# Exploring a minibinder against a Txe/YoeB toxin

The target is a Txe/YoeB family addiction module toxin from uncultured Succinatimonas sp.

Target sequence: MMKIWSPKAWKDYENWIDTDIKTVKRINKLLKDIERCAPGSPTVGKAEKLKYSNQGLLSIRIDKKNRLIYRIEQEGLYIISCCGHYD

Starting binder: SLLLVLLQQAMIDGAEAEFARESREHRRRRRRRGEGSEDEDEDEMDEEEQRIMTRVLRSPRAAFRRAAQ

All structures and outcomes here are computed predictions, not measurements.

## Gln9Leu and Asp43Gln

What do these binder substitutions do to complex formation?

Prediction: It is strongly disfavoured, and the starting design remains the current lead.

Gln9, in the binder's first helix, hydrogen-bonds to the backbone of target Lys3, while Asp43, in its loop, rests against target Lys29. Leucine cannot make that bond and glutamine removes a charge, but with no reliable model of the complex, the cause is unclear.

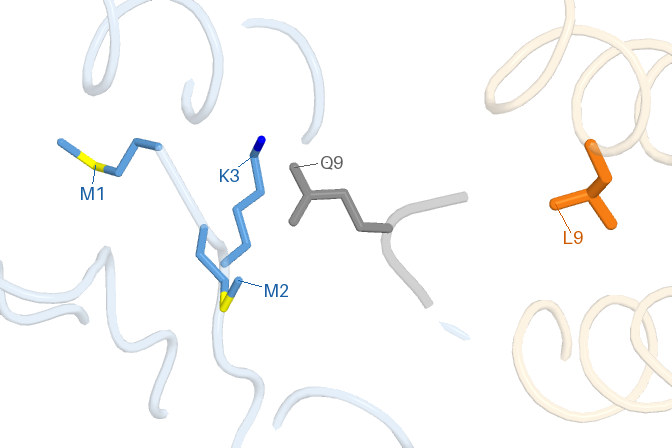
Gln9Leu overlaid on the earlier pose near target Met1, Met2 and Lys3, with the old side chain gray, the new one orange and target residues blue. Each close-up shows one of several predicted models, with close polar atoms joined by dashes; only those that persist from model to model count as bonds in the text.

## Glu18Gln and Leu57Phe

How does this variant rank against the current lead?

Prediction: Above it, so both substitutions carry forward.

In the second helix, Phe57 meets target Ile17 and Val24 as leucine did, keeping that contact hydrophobic. Position 18 has no steady partner either way. Binder Met53 gains target Val24 and Lys25, while binder Glu16 loses its salt bridge to Lys25. Closer packing may help, but neither substitution can be credited alone.

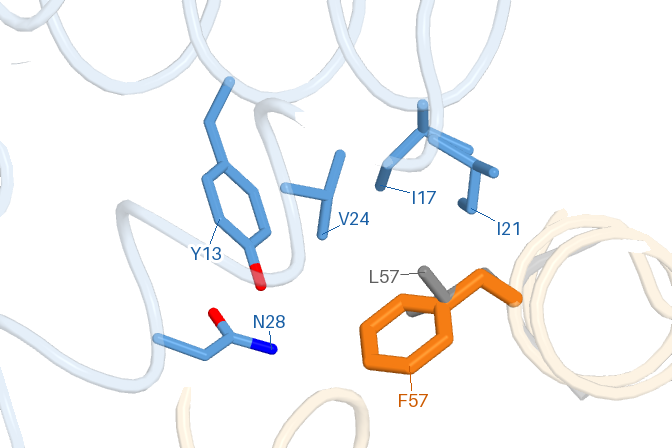
Leu57Phe beside target Tyr13, Ile17, Ile21, Val24 and Asn28.

## Gln9Glu, Phe19Met, Met53Val and Arg66Val

Are these likely to make the binder stickier?

Prediction: No, likely far less sticky. The lead stands.

No dependable binding arrangement emerges. Binder Gln9 and Phe19 only graze the target and Arg66 has no steady contact, whereas Met53 lies across target Ile21, Val24 and Lys25. Short, branched valine may fit that patch poorly.

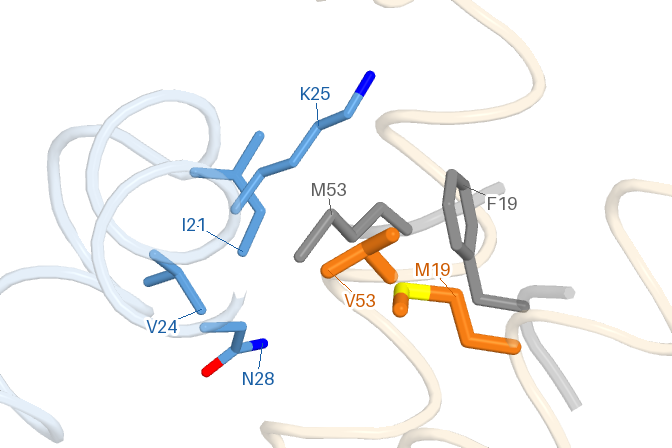
Met53Val and Phe19Met near target Ile21, Val24, Lys25 and Asn28.

## Leu2Phe, Gln9Met, Ile12Met and Met53Ile

Is this variant affinity-enhancing, affinity-reducing or neutral?

Prediction: Strongly affinity-reducing, so it is dropped.

In the lead, Leu2 touches target Met2, and Ile12 nestles against target Trp5, Trp10 and Tyr13. These positions and Met53 stay hydrophobic, yet the complex cannot be modelled reliably. Side-chain shape may matter as much as greasiness.

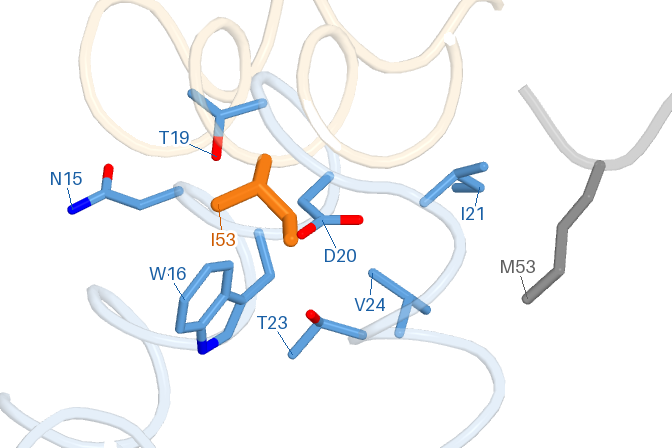
Met53Ile overlaid on the earlier pose, with target residues including Trp16, Ile21 and Val24.

## Gln8Arg, Asp43Ser, Met45Leu and Phe57Met

Would you call the result a stronger or weaker binder?

Prediction: Neither; it is comparable, and the lead stays.

Binder Arg8 keeps glutamine's contact with target Trp10. In the loop, Ser43 adds target Lys25 and Arg26 to Lys29, while Leu45 holds Lys25 but loses Ile21 and Lys22. Flexible Met57 spreads onto target Tyr13 and Ile21. Gains and losses may cancel.

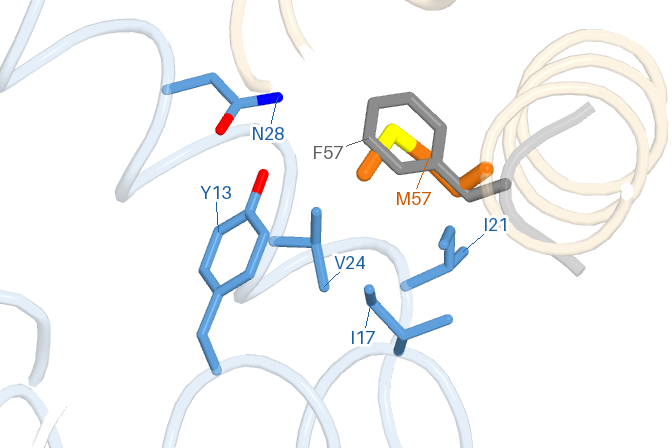
Phe57Met beside target Tyr13, Ile17, Ile21, Val24 and Asn28.

## Gln9Asn and Phe57Ser

Do these substitutions damage the interface?

Prediction: No, binding likely holds. The lead is unchanged.

Binder Asn9 hydrogen-bonds to the backbone of target Lys3, which glutamine only brushes in the lead. Small, polar Ser57 keeps target Ile17 but loses Val24, and binder Arg58 gains a salt bridge to target Asp18. Either the new bonds compensate or the ring at 57 is dispensable.

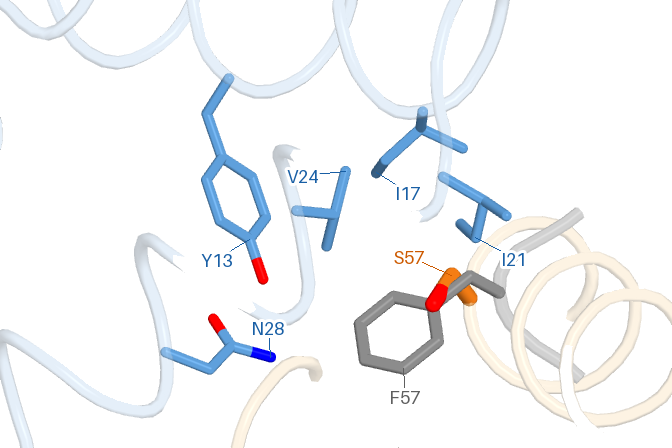
Phe57Ser beside target Tyr13, Ile17, Ile21, Val24 and Asn28.

## Gln50Ser and Arg66Tyr

How does this pair affect complex formation?

Prediction: It is essentially unaffected, and neither substitution is kept.

Gln50, in the second helix, leans on target Lys22; shorter serine only skims it and Ile21. Position 66 has no steady partner before or after. The Gln50 contact appears to contribute little.

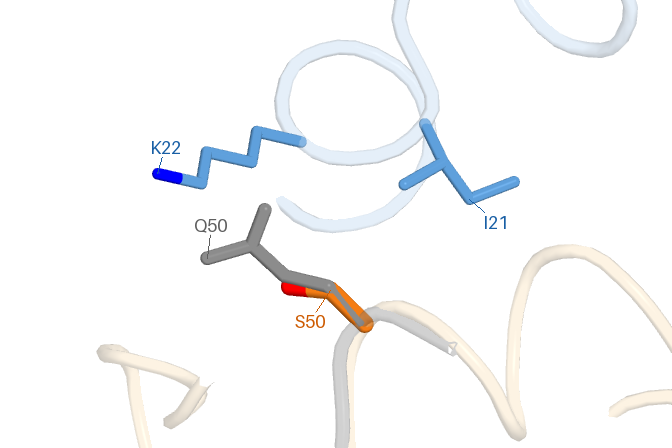
Gln50Ser near target Ile21 and Lys22.

## Gln9Arg, Phe19Tyr, Asp43Leu and Gln50Asp

Where does this variant rank against the current lead?

Prediction: Far below it, so the lead stays.

Binder Gln9 and Phe19 make only glancing contacts, while Asp43 and Gln50 meet target Lys29 and Lys22. The variant removes an acid beside one lysine and adds one beside the other. It yields no credible pose, and the old contacts do not reveal why.

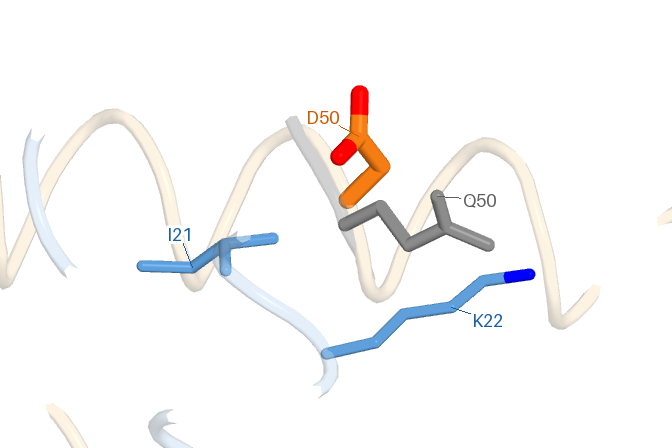
Gln50Asp overlaid on the earlier pose near target Ile21 and Lys22.

## Val5Ile, Gln9Arg, Arg31Ile and Glu44Ile

Is the binder likely to become stickier?

Prediction: Yes, likely stickier. This becomes the current lead.

Binder Ile5 sits against target Met2 as valine did, offering slightly more hydrophobic surface. Arg9 gives up glutamine's faint contacts, and positions 31 and 44 have no steady partners before or after. The contacts leave the gain unexplained, but Gln9Arg is evidently tolerable here.

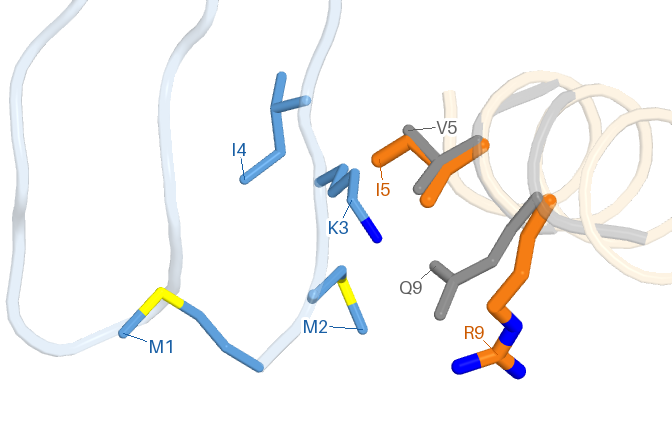
Val5Ile and Gln9Arg near target Met1, Met2, Lys3 and Ile4.

## Glu42Pro and Ser59Ala

Does this pair enhance affinity, reduce it or leave it alone?

Prediction: Neutral, and the lead stays.

Loop position 42 skims target Lys25 either way, and position 59 has no steady contact. Elsewhere, binder Arg65 replaces Arg66 in a salt bridge to target Glu14, binder Arg61 pairs with target Asp18, and binder Phe64 reaches target Trp10, all without net benefit.

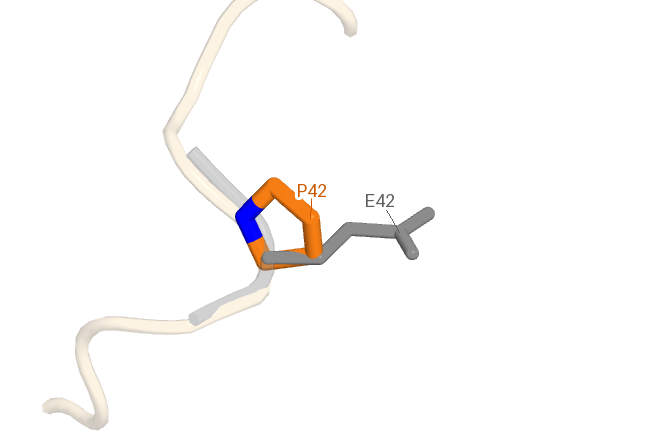
Glu42Pro, with no target residue close enough to draw.

## Gln8Ala, Ile12Val, Glu16Arg and Met53Leu

Would these make a stronger or weaker binder?

Prediction: Much weaker, so none is kept.

No trustworthy complex emerges. Shortening binder Gln8 and Ile12 removes material beside target Trp5 and Trp10, and leucine reshapes position 53. Binder Glu16 hydrogen-bonds to target Asn28; arginine there brings positive charge near target Lys25 and Lys32. Lost packing and repulsion are both plausible causes.

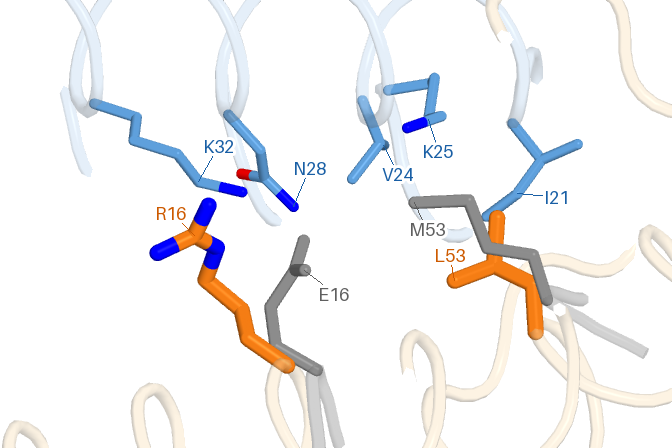
Glu16Arg and Met53Leu overlaid on the earlier pose near target Ile21, Val24, Lys25, Asn28 and Lys32.

## Gln8Met, Gln50Glu, Met53Trp and Arg58Leu

Does this combination harm the interface?

Prediction: Yes, binding likely suffers badly. The lead stands.

The variant has no reliable placement. Besides altering binder contacts with target Trp5, Trp10 and Lys22, it puts bulky tryptophan at 53, possibly crowding target Ile21 and Val24. Leucine also cannot reproduce binder Arg58's hydrogen bonds to the backbone of target Ile17 and Asp18.

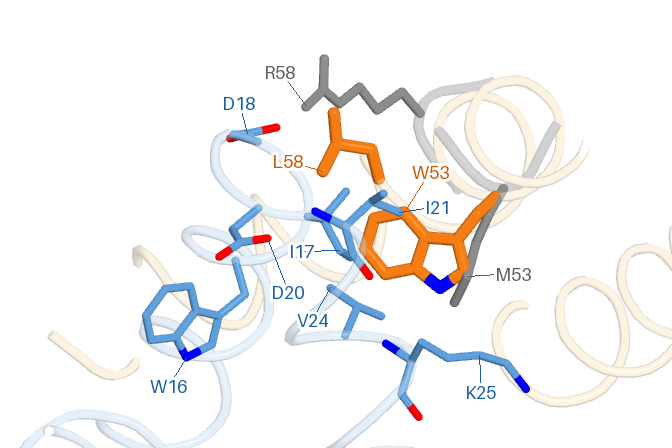
Met53Trp and Arg58Leu overlaid on the earlier pose, with target residues including Ile17, Asp18, Ile21 and Val24.

## Glu42Arg, Val56Ile, Ser59Ala and Pro60His

What happens to complex formation?

Prediction: It is favoured, and all four substitutions enter the current lead.

Position 42 still only grazes target Lys25, and the others have no steady contacts. However, binder Arg58 trades its backbone hydrogen bonds for a salt bridge to target Asp18, binder Arg61 bonds to the backbone of target Glu14, and binder Met11 reaches target Tyr13. Proline disrupts helices, so replacing it may help the second helix settle, though no variant isolates this.

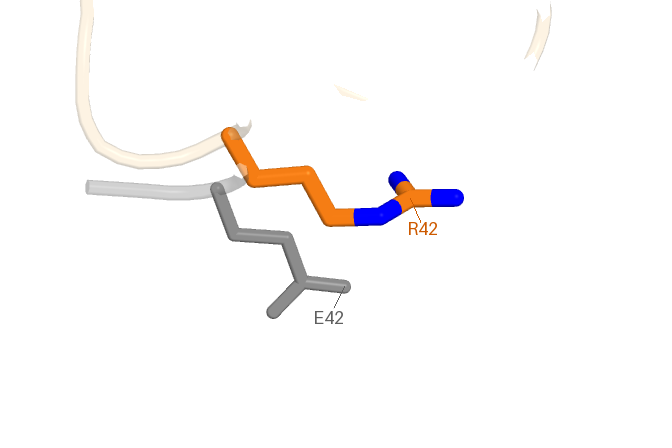
Glu42Arg, with no target residue near enough to show.

## Met53Leu and Ala68Leu

How does this variant compare with the current lead?

Prediction: Level with it, so the lead stays.

Binder Leu53 keeps target Ile21 and Lys25 but loses Val24, while binder Phe57 gains target Tyr13 and Ile21. Position 68 remains without a steady partner. Leucine seems an adequate stand-in for methionine, suggesting that the earlier Met53Leu variant suffered from its other substitutions.

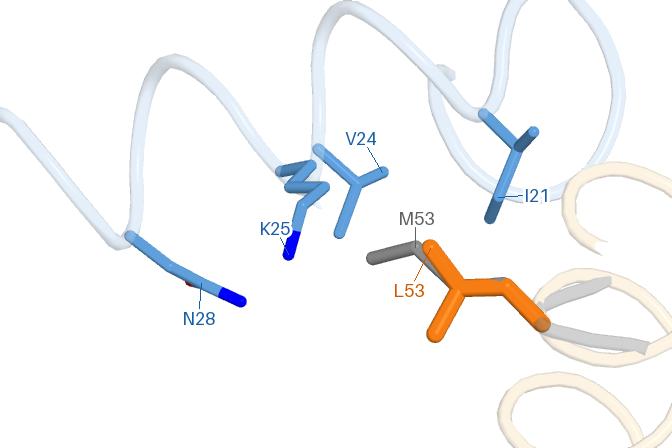
Met53Leu beside target Ile21, Val24, Lys25 and Asn28.

## Met11Leu, Arg42Lys, Met53Asp and Phe64Tyr

Are these likely to give a stickier binder?

Prediction: No, likely much less sticky. They are discarded.

No convincing complex forms in the model. Binder Met11 and Phe64 both touch target Trp10, and Arg42 is peripheral, but their replacements are fairly conservative. Met53Asp is the likeliest suspect, since a charge against hydrophobic target Ile21 and Val24 would be costly to bury.

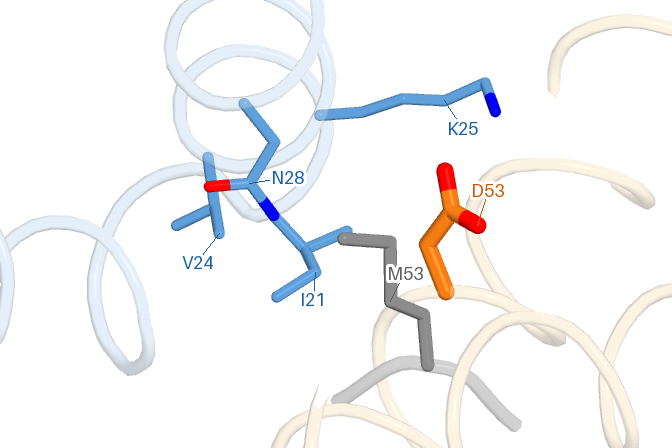
Met53Asp overlaid on the earlier pose near target Ile21, Val24, Lys25 and Asn28.

## Met45Phe and Arg58Gly

Is this pair affinity-enhancing, affinity-reducing or neutral?

Prediction: Strongly affinity-reducing. The lead is retained.

Binder Met45 fits against target Ile21, Lys22 and Lys25, where a rigid ring may be awkward. Glycine removes binder Arg58's salt bridge to target Asp18 and tends to loosen helices. Either could explain why no stable pose is found.

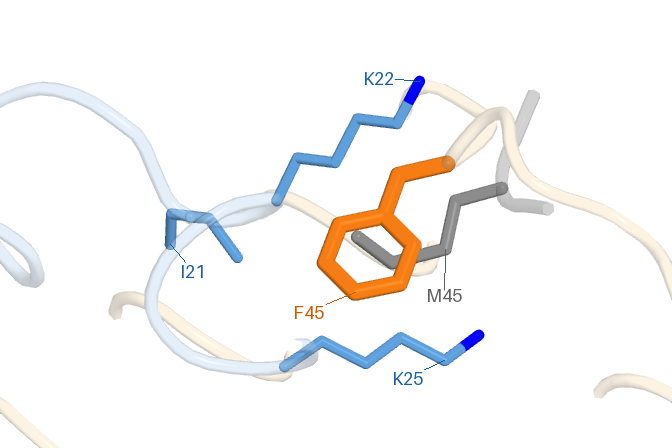
Met45Phe near target Ile21, Lys22 and Lys25.

## Glu16Tyr, Met45Tyr, Phe57Tyr and Arg61Asn

Would you expect a stronger or weaker binder?

Prediction: Far weaker, and the lead stays.

The complex cannot be placed with confidence. The substitutions remove the charges pairing binder Glu16 with target Lys32 and binder Arg61 with target Asp18. They also put hydroxyl-bearing rings beside target Ile21, Ile17 and Val24. Any of these could contribute.

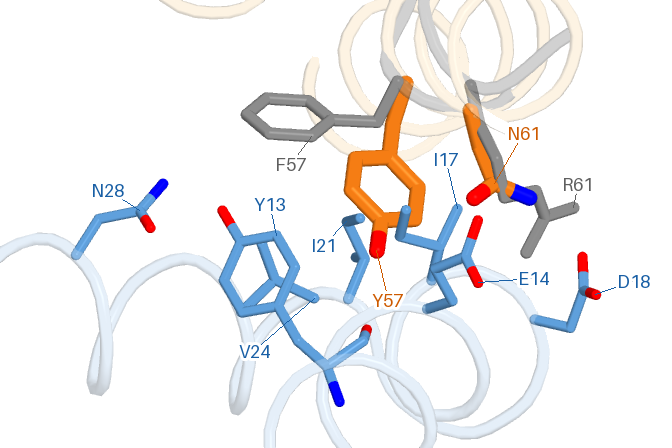
Phe57Tyr and Arg61Asn overlaid on the earlier pose, with target residues including Glu14, Ile17, Asp18 and Val24.

## What the predictions favour

The best design carries Val5Ile, Gln9Arg, Glu18Gln, Arg31Ile, Glu42Arg, Glu44Ile, Val56Ile, Leu57Phe, Ser59Ala and Pro60His. It is predicted to bind far better than the start, with a confidently modelled interface.

Final binder: SLLLILLQRAMIDGAEAQFARESREHRRRRIRRGEGSEDEDRDIMDEEEQRIMTRIFRAHRAAFRRAAQ

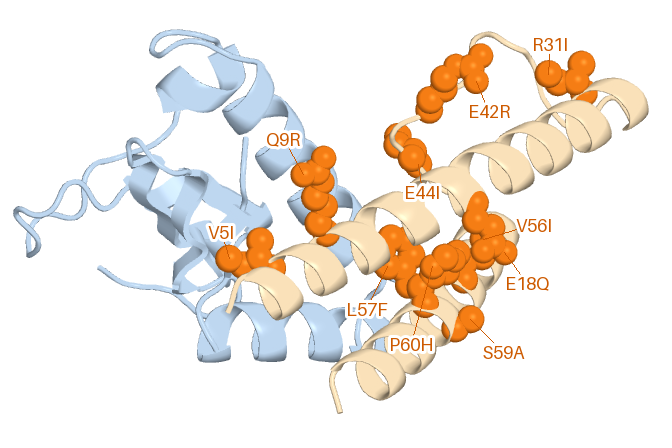
The final complex, with the target pale blue, the binder pale orange and side chains that differ from the start as orange spheres.

The predictions favour hydrophobic cover for two target patches. Binder Ile12 and Met11, flanked by Gln8 and Phe64, cover the aromatic group of Trp5, Trp10 and Tyr13, with binder Ile5 on target Met2. Binder Met45, Met53 and Phe57 cover target Ile17, Ile21 and Val24. Methionine or leucine suits 45 and 53, while 57 is more forgiving.

Around these patches, the models favour complementary charges: binder Glu16 by target Asn28 and Lys32, and binder Arg58, Arg61 and Arg65 by target Asp18 and Glu14.

They argue against replacing Ile12, Glu16, Arg58 or Arg61, against aromatic rings at 45, and against branched-at-the-base, bulky or acidic residues at 53 (valine, isoleucine, tryptophan and aspartate). Each warning comes from combined substitutions, so individual blame remains uncertain.